A flat greasy surface rewards greasy side chains, but a buried charge or an unpaired polar group is costly. What should a binder do with a site that offers both? The target here is a DUF4160 domain-containing protein from Acidobacteriota, and the binder is a nanobody, a single antibody domain that makes contact mainly through three loops, CDR1, CDR2 and CDR3. Every structure and every binding outcome described below comes from a prediction model, not from an experiment.

Target sequence: MPTIWRSGGFRFVIWPDDHTPPHIHVVRGDRVVAVVNLAVDGHPISIRVNYGMKRQEMAFALAVVGENNDLFTREWVKIHGKW

Starting nanobody sequence: QVQLVESGGGLVQAGGSLRLSCAASRSGFNIVLMGWYRQAPGKQRELVADIFFVGNTEYADSVKGRFTIARDNAKNTAYLQMNSLKPEDTAVYYCNALSYRGGIDELWGQGTQVTVSS

Predicted starting complex, target first:
Amino acid sequence: MPTIWRSGGFRFVIWPDDHTPPHIHVVRGDRVVAVVNLAVDGHPISIRVNYGMKRQEMAFALAVVGENNDLFTREWVKIHGKW
Amino acid sequence: QVQLVESGGGLVQAGGSLRLSCAASRSGFNIVLMGWYRQAPGKQRELVADIFFVGNTEYADSVKGRFTIARDNAKNTAYLQMNSLKPEDTAVYYCNALSYRGGIDELWGQGTQVTVSS
Repeated sequence: MPTIWRSGGFRFVIWPDDHTPPHIHVVRGDRVVAVVNLAVDGHPISIRVNYGMKRQEMAFALAVVGENNDLFTREWVKIHGKW
Repeated sequence: QVQLVESGGGLVQAGGSLRLSCAASRSGFNIVLMGWYRQAPGKQRELVADIFFVGNTEYADSVKGRFTIARDNAKNTAYLQMNSLKPEDTAVYYCNALSYRGGIDELWGQGTQVTVSS
């Protein structure tokens, strides 16, 4: 799975045969711990799923996605050809 | 440095309402989580409500259905609407925020007294 970004012990991953809307899998070790939708077309960043991260950990992951939304969106388009 | 500016407390009769405000001095997604904790004399500080930048909320069971937290991301301000107040809600209410700058920093306001008379 292509890791797009690493920060704070998390990997931020885009799945090659996934579907729109654009999203990031937040991974710790070998487990997906959250799925975050990217901001596109006027839709803001949102939590799709939290698989049990504590509030401070989720806050960190959301902040990283917010800071890197443009990069993550560009990587999504490179992988999927569209959003 | 991010600072939290609180307003809104006071004295109110049981059944009444108050609205607390908490403004952060920095923009947008850098204040990832905002909320209130409260502490009554002789008790430990407890979460009342919080709200992520993305809109997800959590409430203490004791306030569900009576309190509503909201957030204006453009103003980086959170609001706590407290309805149907009870004497048991009497406490100092502290604004709390998680700020992001390469890591998570926790911030606390100075506290706002809320007193509910019977």

Residues are counted straight along each chain as shown, not by an antibody numbering scheme. On the target, helical residues Met58, Ala59, Phe60, Leu62 and Ala63 supply much of the greasy surface, and Ile45 and Ile47 add to it. Among them sit the positive Arg55, the polar Gln56 and the negative Glu67. In the starting nanobody, CDR2 residue Phe52 lies against the target's Ile47, Met58, Ala59 and Leu62, while Asp50 forms a salt bridge with the target's Arg55. In CDR3, Tyr100 rests on the target's Phe60 and Ala63 and hydrogen-bonds to Glu67. Each variant below is compared with the reference, meaning the best design so far, which at first is this starting nanobody.

What happens if CDR1 offers the target's arginine a negative charge? The variant combines L33E with E58D in CDR2. In the reference, the binder's Leu33 packs against the target's Arg55, and Glu58 has no steady contact. The variant is a far poorer predicted binder, so the reference stays. Glu33 does form a salt bridge with the target's Arg55, Asp58 still touches nothing steadily, and the binder's Phe52 loses the target's Met58. The contacts do not really explain so large a drop, and the two changes are not separated.

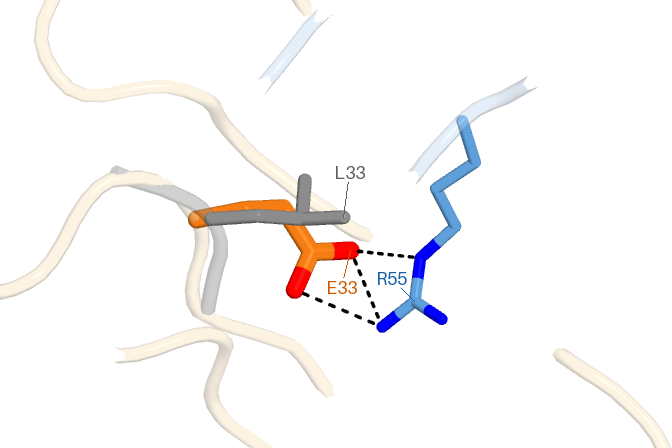
L33E in the binder, with the old side chain in gray, the new one in orange and the target's Arg55 in blue. Only one of the repeated predictions is pictured each time, with dashes for its possible hydrogen bonds; the text goes by what most predictions agree on, which may be fewer bonds.

Can a long, charged side chain replace a greasy one in CDR3? The change is L98K. The binder's Leu98 packs against the target's Gln56. With lysine there, the variant is expected to be a far weaker binder, and the reference is unchanged. Lys98 still lies against Gln56, but the binder's Tyr100 loses its hydrogen bond to the target's Glu67, and Ile104 loses Ala59. A likely reason is that a positive charge sits poorly beside the greasy part of this surface.

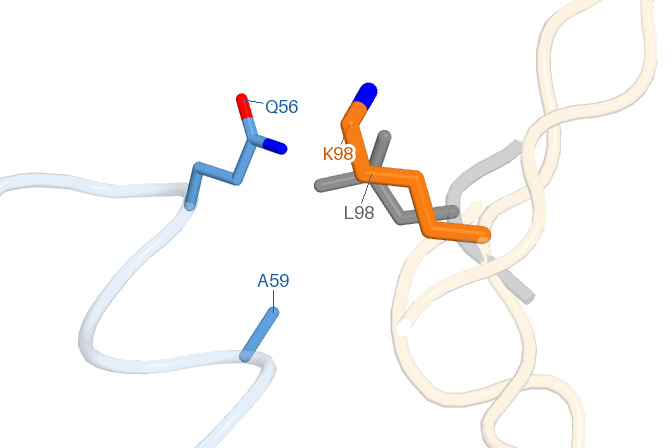
L98K in the binder, beside the target's Gln56 and Ala59.

Is there room for larger side chains in CDR1 and CDR3 together? This variant carries V32L and L98Y. The binder's Val32 touches the target's Ala59, and Leu98 touches Gln56. The result is a far poorer predicted binder, and the reference stays. The model cannot settle on a reliable placement, so there are no new contacts to interpret. Both new side chains are bigger than the old, so crowding is a possible cause, though either change could be responsible.

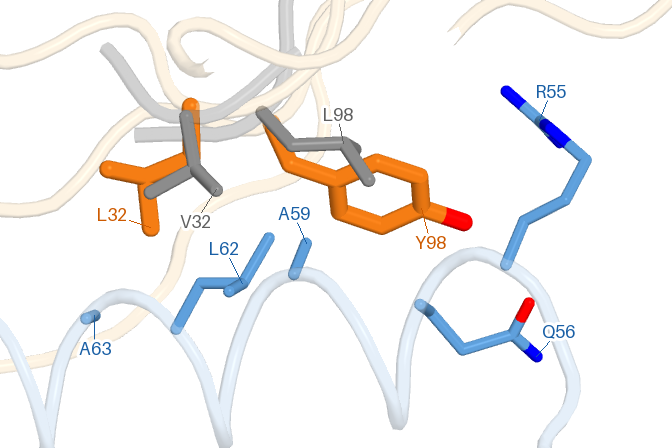
V32L and L98Y in the binder, near the target's Arg55, Gln56, Ala59, Leu62 and Ala63.

What if CDR1 gains a long positive side chain while a CDR3 glycine becomes threonine? The changes are N30R and G103T. Asn30 has no steady contact with the target, and Gly103 only grazes its Phe60. This variant is a better predicted binder and becomes the reference, so Arg30 and Thr103 are carried forward. Arg30 now packs against the target's Gly66, while Thr103 has no steady contact. The binder's Asp50 also packs on Arg55, and Tyr100 on Glu67. Arginine's greater length plausibly provides the new reach at position 30, but the gain belongs to the pair.

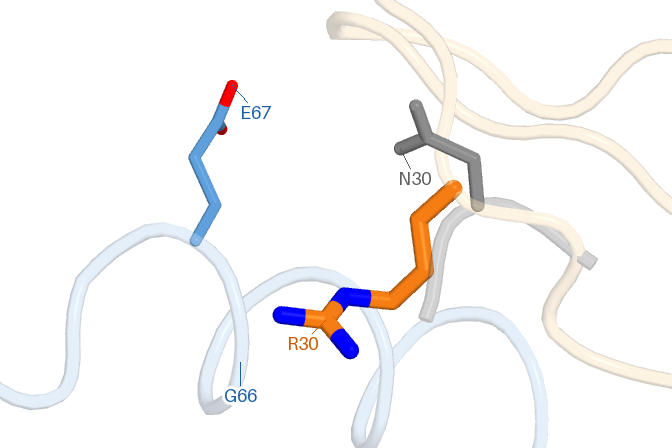
N30R in the binder, beside the target's Gly66 and Glu67.

Do aromatic rings matter if leucine is greasy too? The variant has F53L in CDR2 and Y100L in CDR3. The binder's Phe53 packs on the target's Leu62. Tyr100 packs on Phe60, Ala63, Val64 and Glu67, and hydrogen-bonds to Glu67. With both rings gone, the design is expected to be a far weaker binder, and the reference holds. Leu53 has no steady contact, and Leu100 keeps only Phe60. The binder's Arg30 also loses Gly66, although its Tyr37 gains a hydrogen bond to Arg55. Leucine has no hydroxyl group to hydrogen-bond with Glu67, which probably accounts for part of the loss.

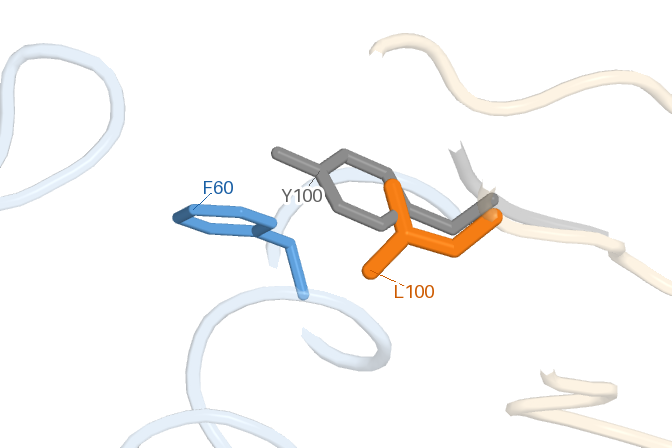
Y100L in the binder, beside the target's Phe60.

How particular is position 98 about the shape of its greasy side chain? Here L98I is paired with G102K, both in CDR3. The binder's Leu98 packs on the target's Gln56, and Gly102 only brushes Phe60. The variant is a far poorer predicted binder, and neither change is kept. Ile98 packs on both Gln56 and Ala59, Lys102 has no steady contact, and the binder's Leu33 gains packing on Arg55 as Arg30 loses Gly66. Contacts at position 98 have, if anything, grown, so they leave the result unexplained.

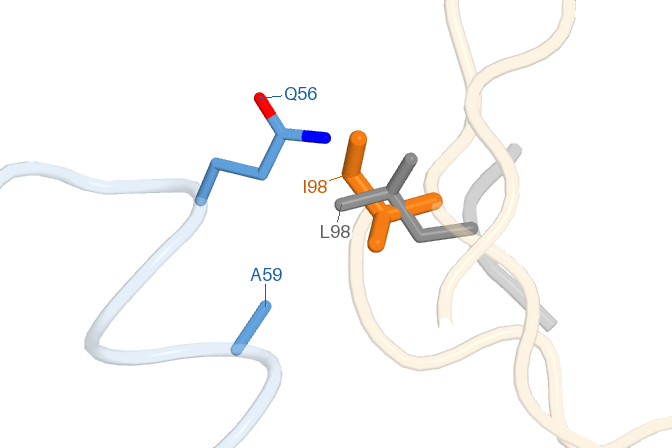
L98I in the binder, beside the target's Gln56 and Ala59.

What becomes of the greasy center if one side chain turns acidic and another loses its ring? The changes are V32D in CDR1 and F52L in CDR2. The binder's Val32 packs on the target's Ala59 and Ala63, and Phe52 on Arg55, Met58, Ala59 and Leu62. This variant is expected to be a far weaker binder, so the reference stands. Asp32 barely meets the two alanines, and Leu52 loses Met58. Elsewhere, the binder's Tyr100 loses its hydrogen bond to Glu67, despite new contacts to Arg55 from Leu33 and the backbone of Asn56. A negative charge facing alanines is a likely mismatch, but the share due to F52L is unknown.

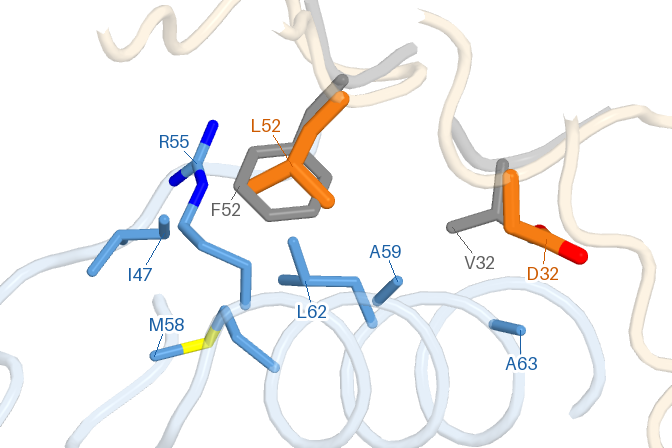
V32D and F52L in the binder, near the target's Ile47, Arg55, Met58, Ala59, Leu62 and Ala63.

Would a neutral polar side chain suit position 33? The only change is L33N. In the reference, the binder's Leu33 barely reaches the target's Arg55. The variant is a better predicted binder and becomes the new reference, with Asn33 carried forward. Asn33 packs on Arg55 and hydrogen-bonds to it. The binder's Tyr37 and Asn96 add hydrogen bonds to the same arginine, and Leu98 now packs on it, although Val32 loses Ala63. Asparagine can hydrogen-bond where leucine cannot, which probably explains the gain.

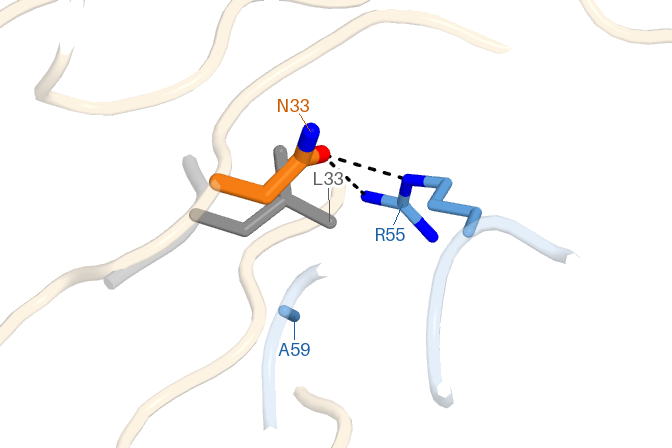
L33N in the binder, beside the target's Arg55 and Ala59.

Can a greasy contact in CDR3 be improved with an aromatic ring? I104F is tested alone. The binder's Ile104 packs on the target's Ala59 and Phe60. The variant is expected to be a far weaker binder, and Ile104 remains in the reference. The model gives no trustworthy placement for it, so new contacts cannot be read. Phenylalanine is larger than isoleucine, and the space here may simply be too small.

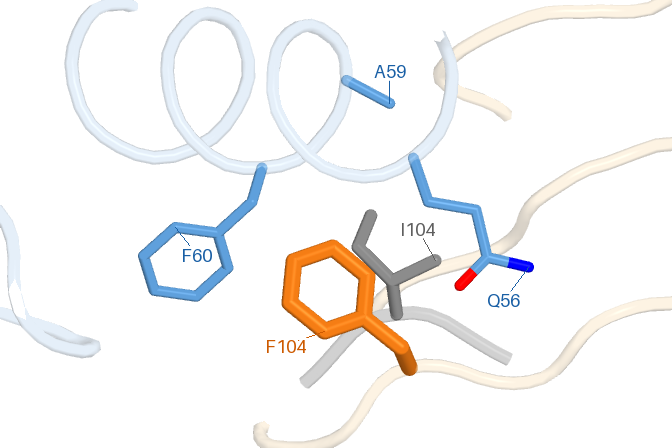
I104F in the binder, beside the target's Gln56, Ala59 and Phe60.

What does a hydroxyl group do at the strand side of the site? The variant joins V54T in CDR2 with D105T in CDR3. The binder's Val54 packs on the target's Ile45, Ile47 and Leu62, while Asp105 has no steady contact. The outcome is essentially level: the variant is neither a better nor a poorer predicted binder, and the reference is kept. Thr54 packs on Ile45, Ser46 and Leu62, the binder's Phe53 gains Ile45, and Thr105 still touches nothing steadily. Threonine is close to valine in size, which may be why the swap is tolerated.

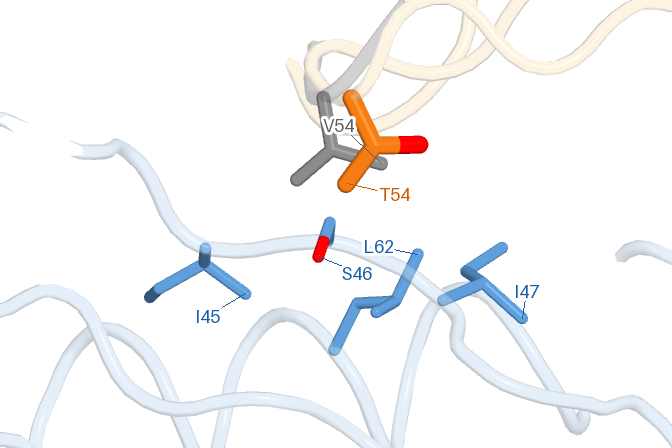
V54T in the binder, beside the target's Ile45, Ser46, Ile47 and Leu62.

And if V54T comes with a charge reversal nearby in CDR2? The changes are V54T and E58K. Val54 makes the same contacts in the reference as before, and the binder's Glu58 has no steady contact with the target. This variant is a better predicted binder, so Thr54 and Lys58 enter the reference. Thr54 again packs on the target's Ile45, Ser46 and Leu62, and Phe53 again gains Ile45, but Lys58 has no steady contact. Since these contacts match those of the level variant, they do not account for the gain. E58K may contribute, but it is not tested alone.

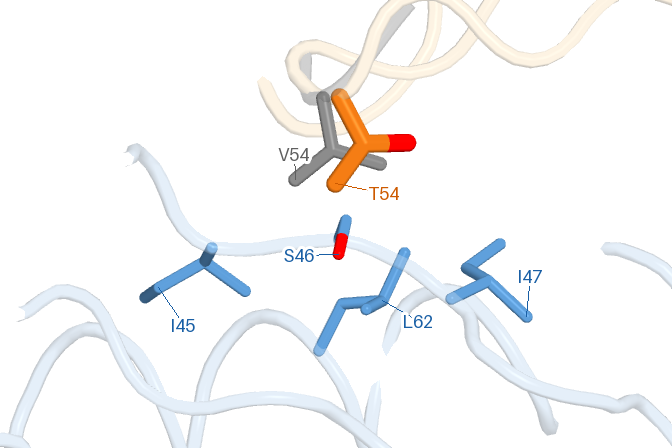
V54T in the binder, shown with the target's Ile45, Ser46, Ile47 and Leu62.

Can CDR3 give up both an aromatic ring and an acid? The variant has Y100N and E106L. The binder's Tyr100 packs on the target's Phe60, Ala63 and Glu67 and hydrogen-bonds to Glu67, while Glu106 forms a salt bridge with Arg55. The variant is a far poorer predicted binder, and the reference stays. The nanobody settles in a different pose, where Asn100 packs on Arg55 and its side chain hydrogen-bonds to that residue's backbone, while Leu106 packs on Pro44. Leucine has no charge to pair with the arginine, a probable part of the loss.

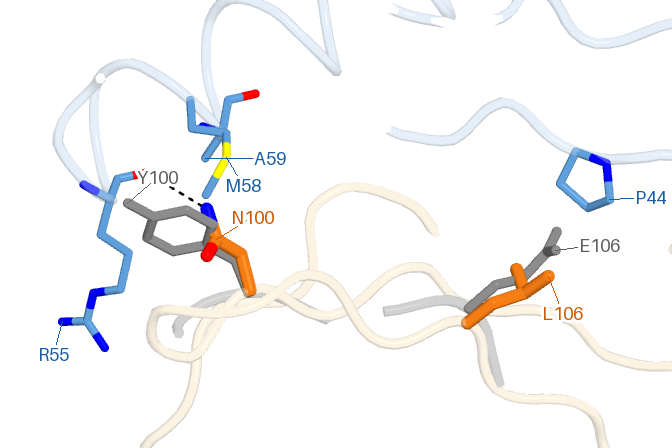
Y100N and E106L in the binder, near the target's Pro44, Arg55, Met58 and Ala59.

What if CDR2 loses a ring and CDR3 gains one? The changes are F53I and N96Y. The binder's Phe53 packs on the target's Ile45 and Leu62, and Asn96 hydrogen-bonds to Arg55. Together they give what is expected to be a far weaker binder, and neither is kept. The pose shifts: Ile53 only grazes Ala59, Phe60 and Ala63, and Tyr96 has no steady contact. The binder's Asn33 and Tyr37 also lose their hydrogen bonds to Arg55. The bulk of tyrosine may disturb the polar cluster around this arginine, but F53I could matter as much.

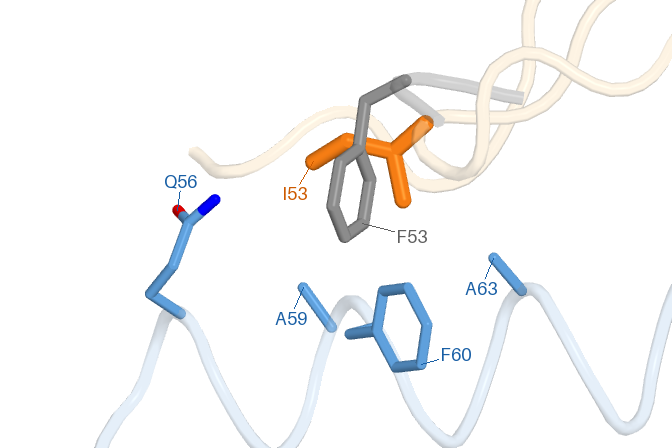
F53I in the binder, beside the target's Gln56, Ala59, Phe60 and Ala63.

Does position 33 still need its asparagine now that the surroundings have changed? N33L tests this alone. The binder's Asn33 packs on the target's Arg55 and hydrogen-bonds to it. With leucine back, the variant is a far poorer predicted binder, and Asn33 stays. Leu33 barely touches Arg55, the binder's Tyr37 and Asn96 lose their hydrogen bonds to it, and Leu98 no longer packs on it, though Lys58 now does. Leucine's inability to hydrogen-bond is again the likely reason.

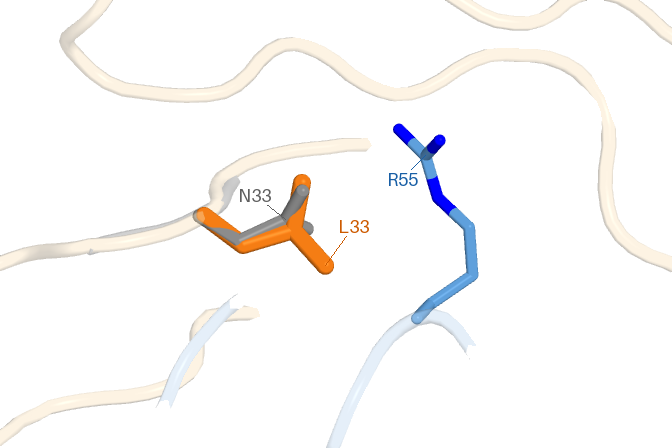
N33L in the binder, beside the target's Arg55.

Is the ring of Tyr100 enough without its hydroxyl, if Leu98 also turns polar? The changes are L98H and Y100F. The binder's Leu98 packs on the target's Arg55 and Gln56, while Tyr100 packs on Phe60, Ala63 and Glu67 and hydrogen-bonds to Glu67. The variant is expected to be a far weaker binder, leaving the reference as it was. No dependable placement emerges. Phenylalanine cannot make the hydrogen bond to Glu67, which may contribute, but L98H is an equally open suspect.

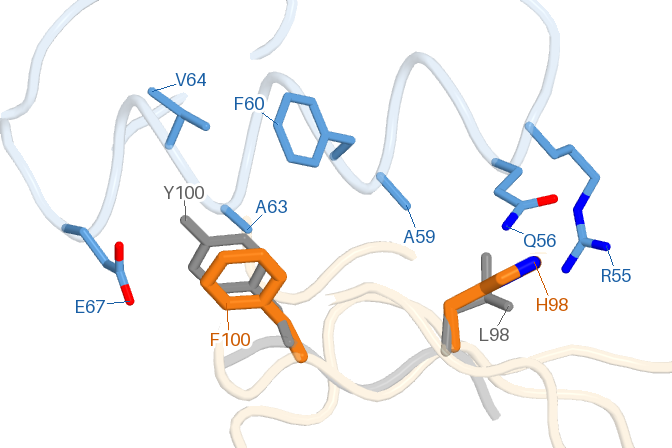
L98H and Y100F in the binder, near the target's Arg55, Gln56, Ala59, Phe60, Ala63, Val64 and Glu67.

Can a neutral polar residue stand in for the acid in CDR2? D50T is the sole change. The binder's Asp50 forms a salt bridge with the target's Arg55. The variant is a far poorer predicted binder, and Asp50 is retained. The model finds no convincing placement. Threonine carries no charge and so cannot replace the salt bridge, the probable reason for the loss.

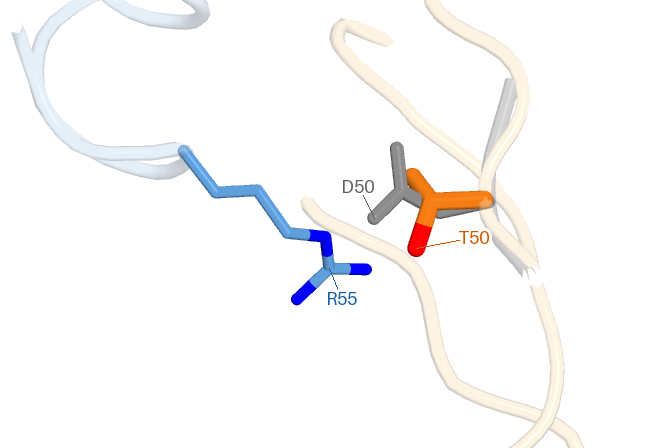
D50T in the binder, beside the target's Arg55.

The best design overall is therefore the one with N30R, L33N, V54T, E58K and G103T. It is a far better predicted binder than the starting nanobody.

Final nanobody sequence: QVQLVESGGGLVQAGGSLRLSCAASRSGFRIVNMGWYRQAPGKQRELVADIFFTGNTKYADSVKGRFTIARDNAKNTAYLQMNSLKPEDTAVYYCNALSYRGTIDELWGQGTQVTVSS

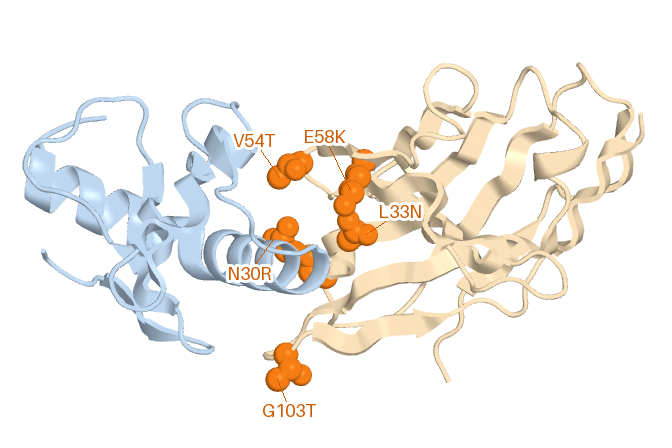
The whole final complex, with the target in pale blue, the binder in pale orange and the side chains that differ from the start as orange spheres.

What, then, does this target want from a binder? The predictions favor meeting its Arg55 with a mixed polar group: an acid at position 50, asparagine at 33, and hydrogen bonds from Tyr37 and Asn96. Glu106 adds a second salt bridge, though its loss is seen only alongside Y100N. An extra acid is not automatically useful, since L33E, paired with E58D, fares badly even with its salt bridge formed.

Around that arginine, the predictions favor well-fitted greasy side chains. Leucine at 98 outperforms every alternative tried, although only lysine is tested there alone. Isoleucine suits 104, where phenylalanine fails by itself. Valine at 32 and phenylalanines at 52 and 53 look worth keeping, but the evidence comes from paired changes. Tyrosine at 100 combines a ring for Phe60 and Ala63 with a hydrogen bond to Glu67, and leucine, asparagine and phenylalanine all accompany large predicted losses, each with a second change.

Threonine is acceptable at 54. Arginine at 30 and lysine at 58 each belong to an improved pair, so their own shares remain uncertain. The things to avoid are charge against the greasy helix, extra bulk where the fit is close, and the loss of polar partners for Arg55.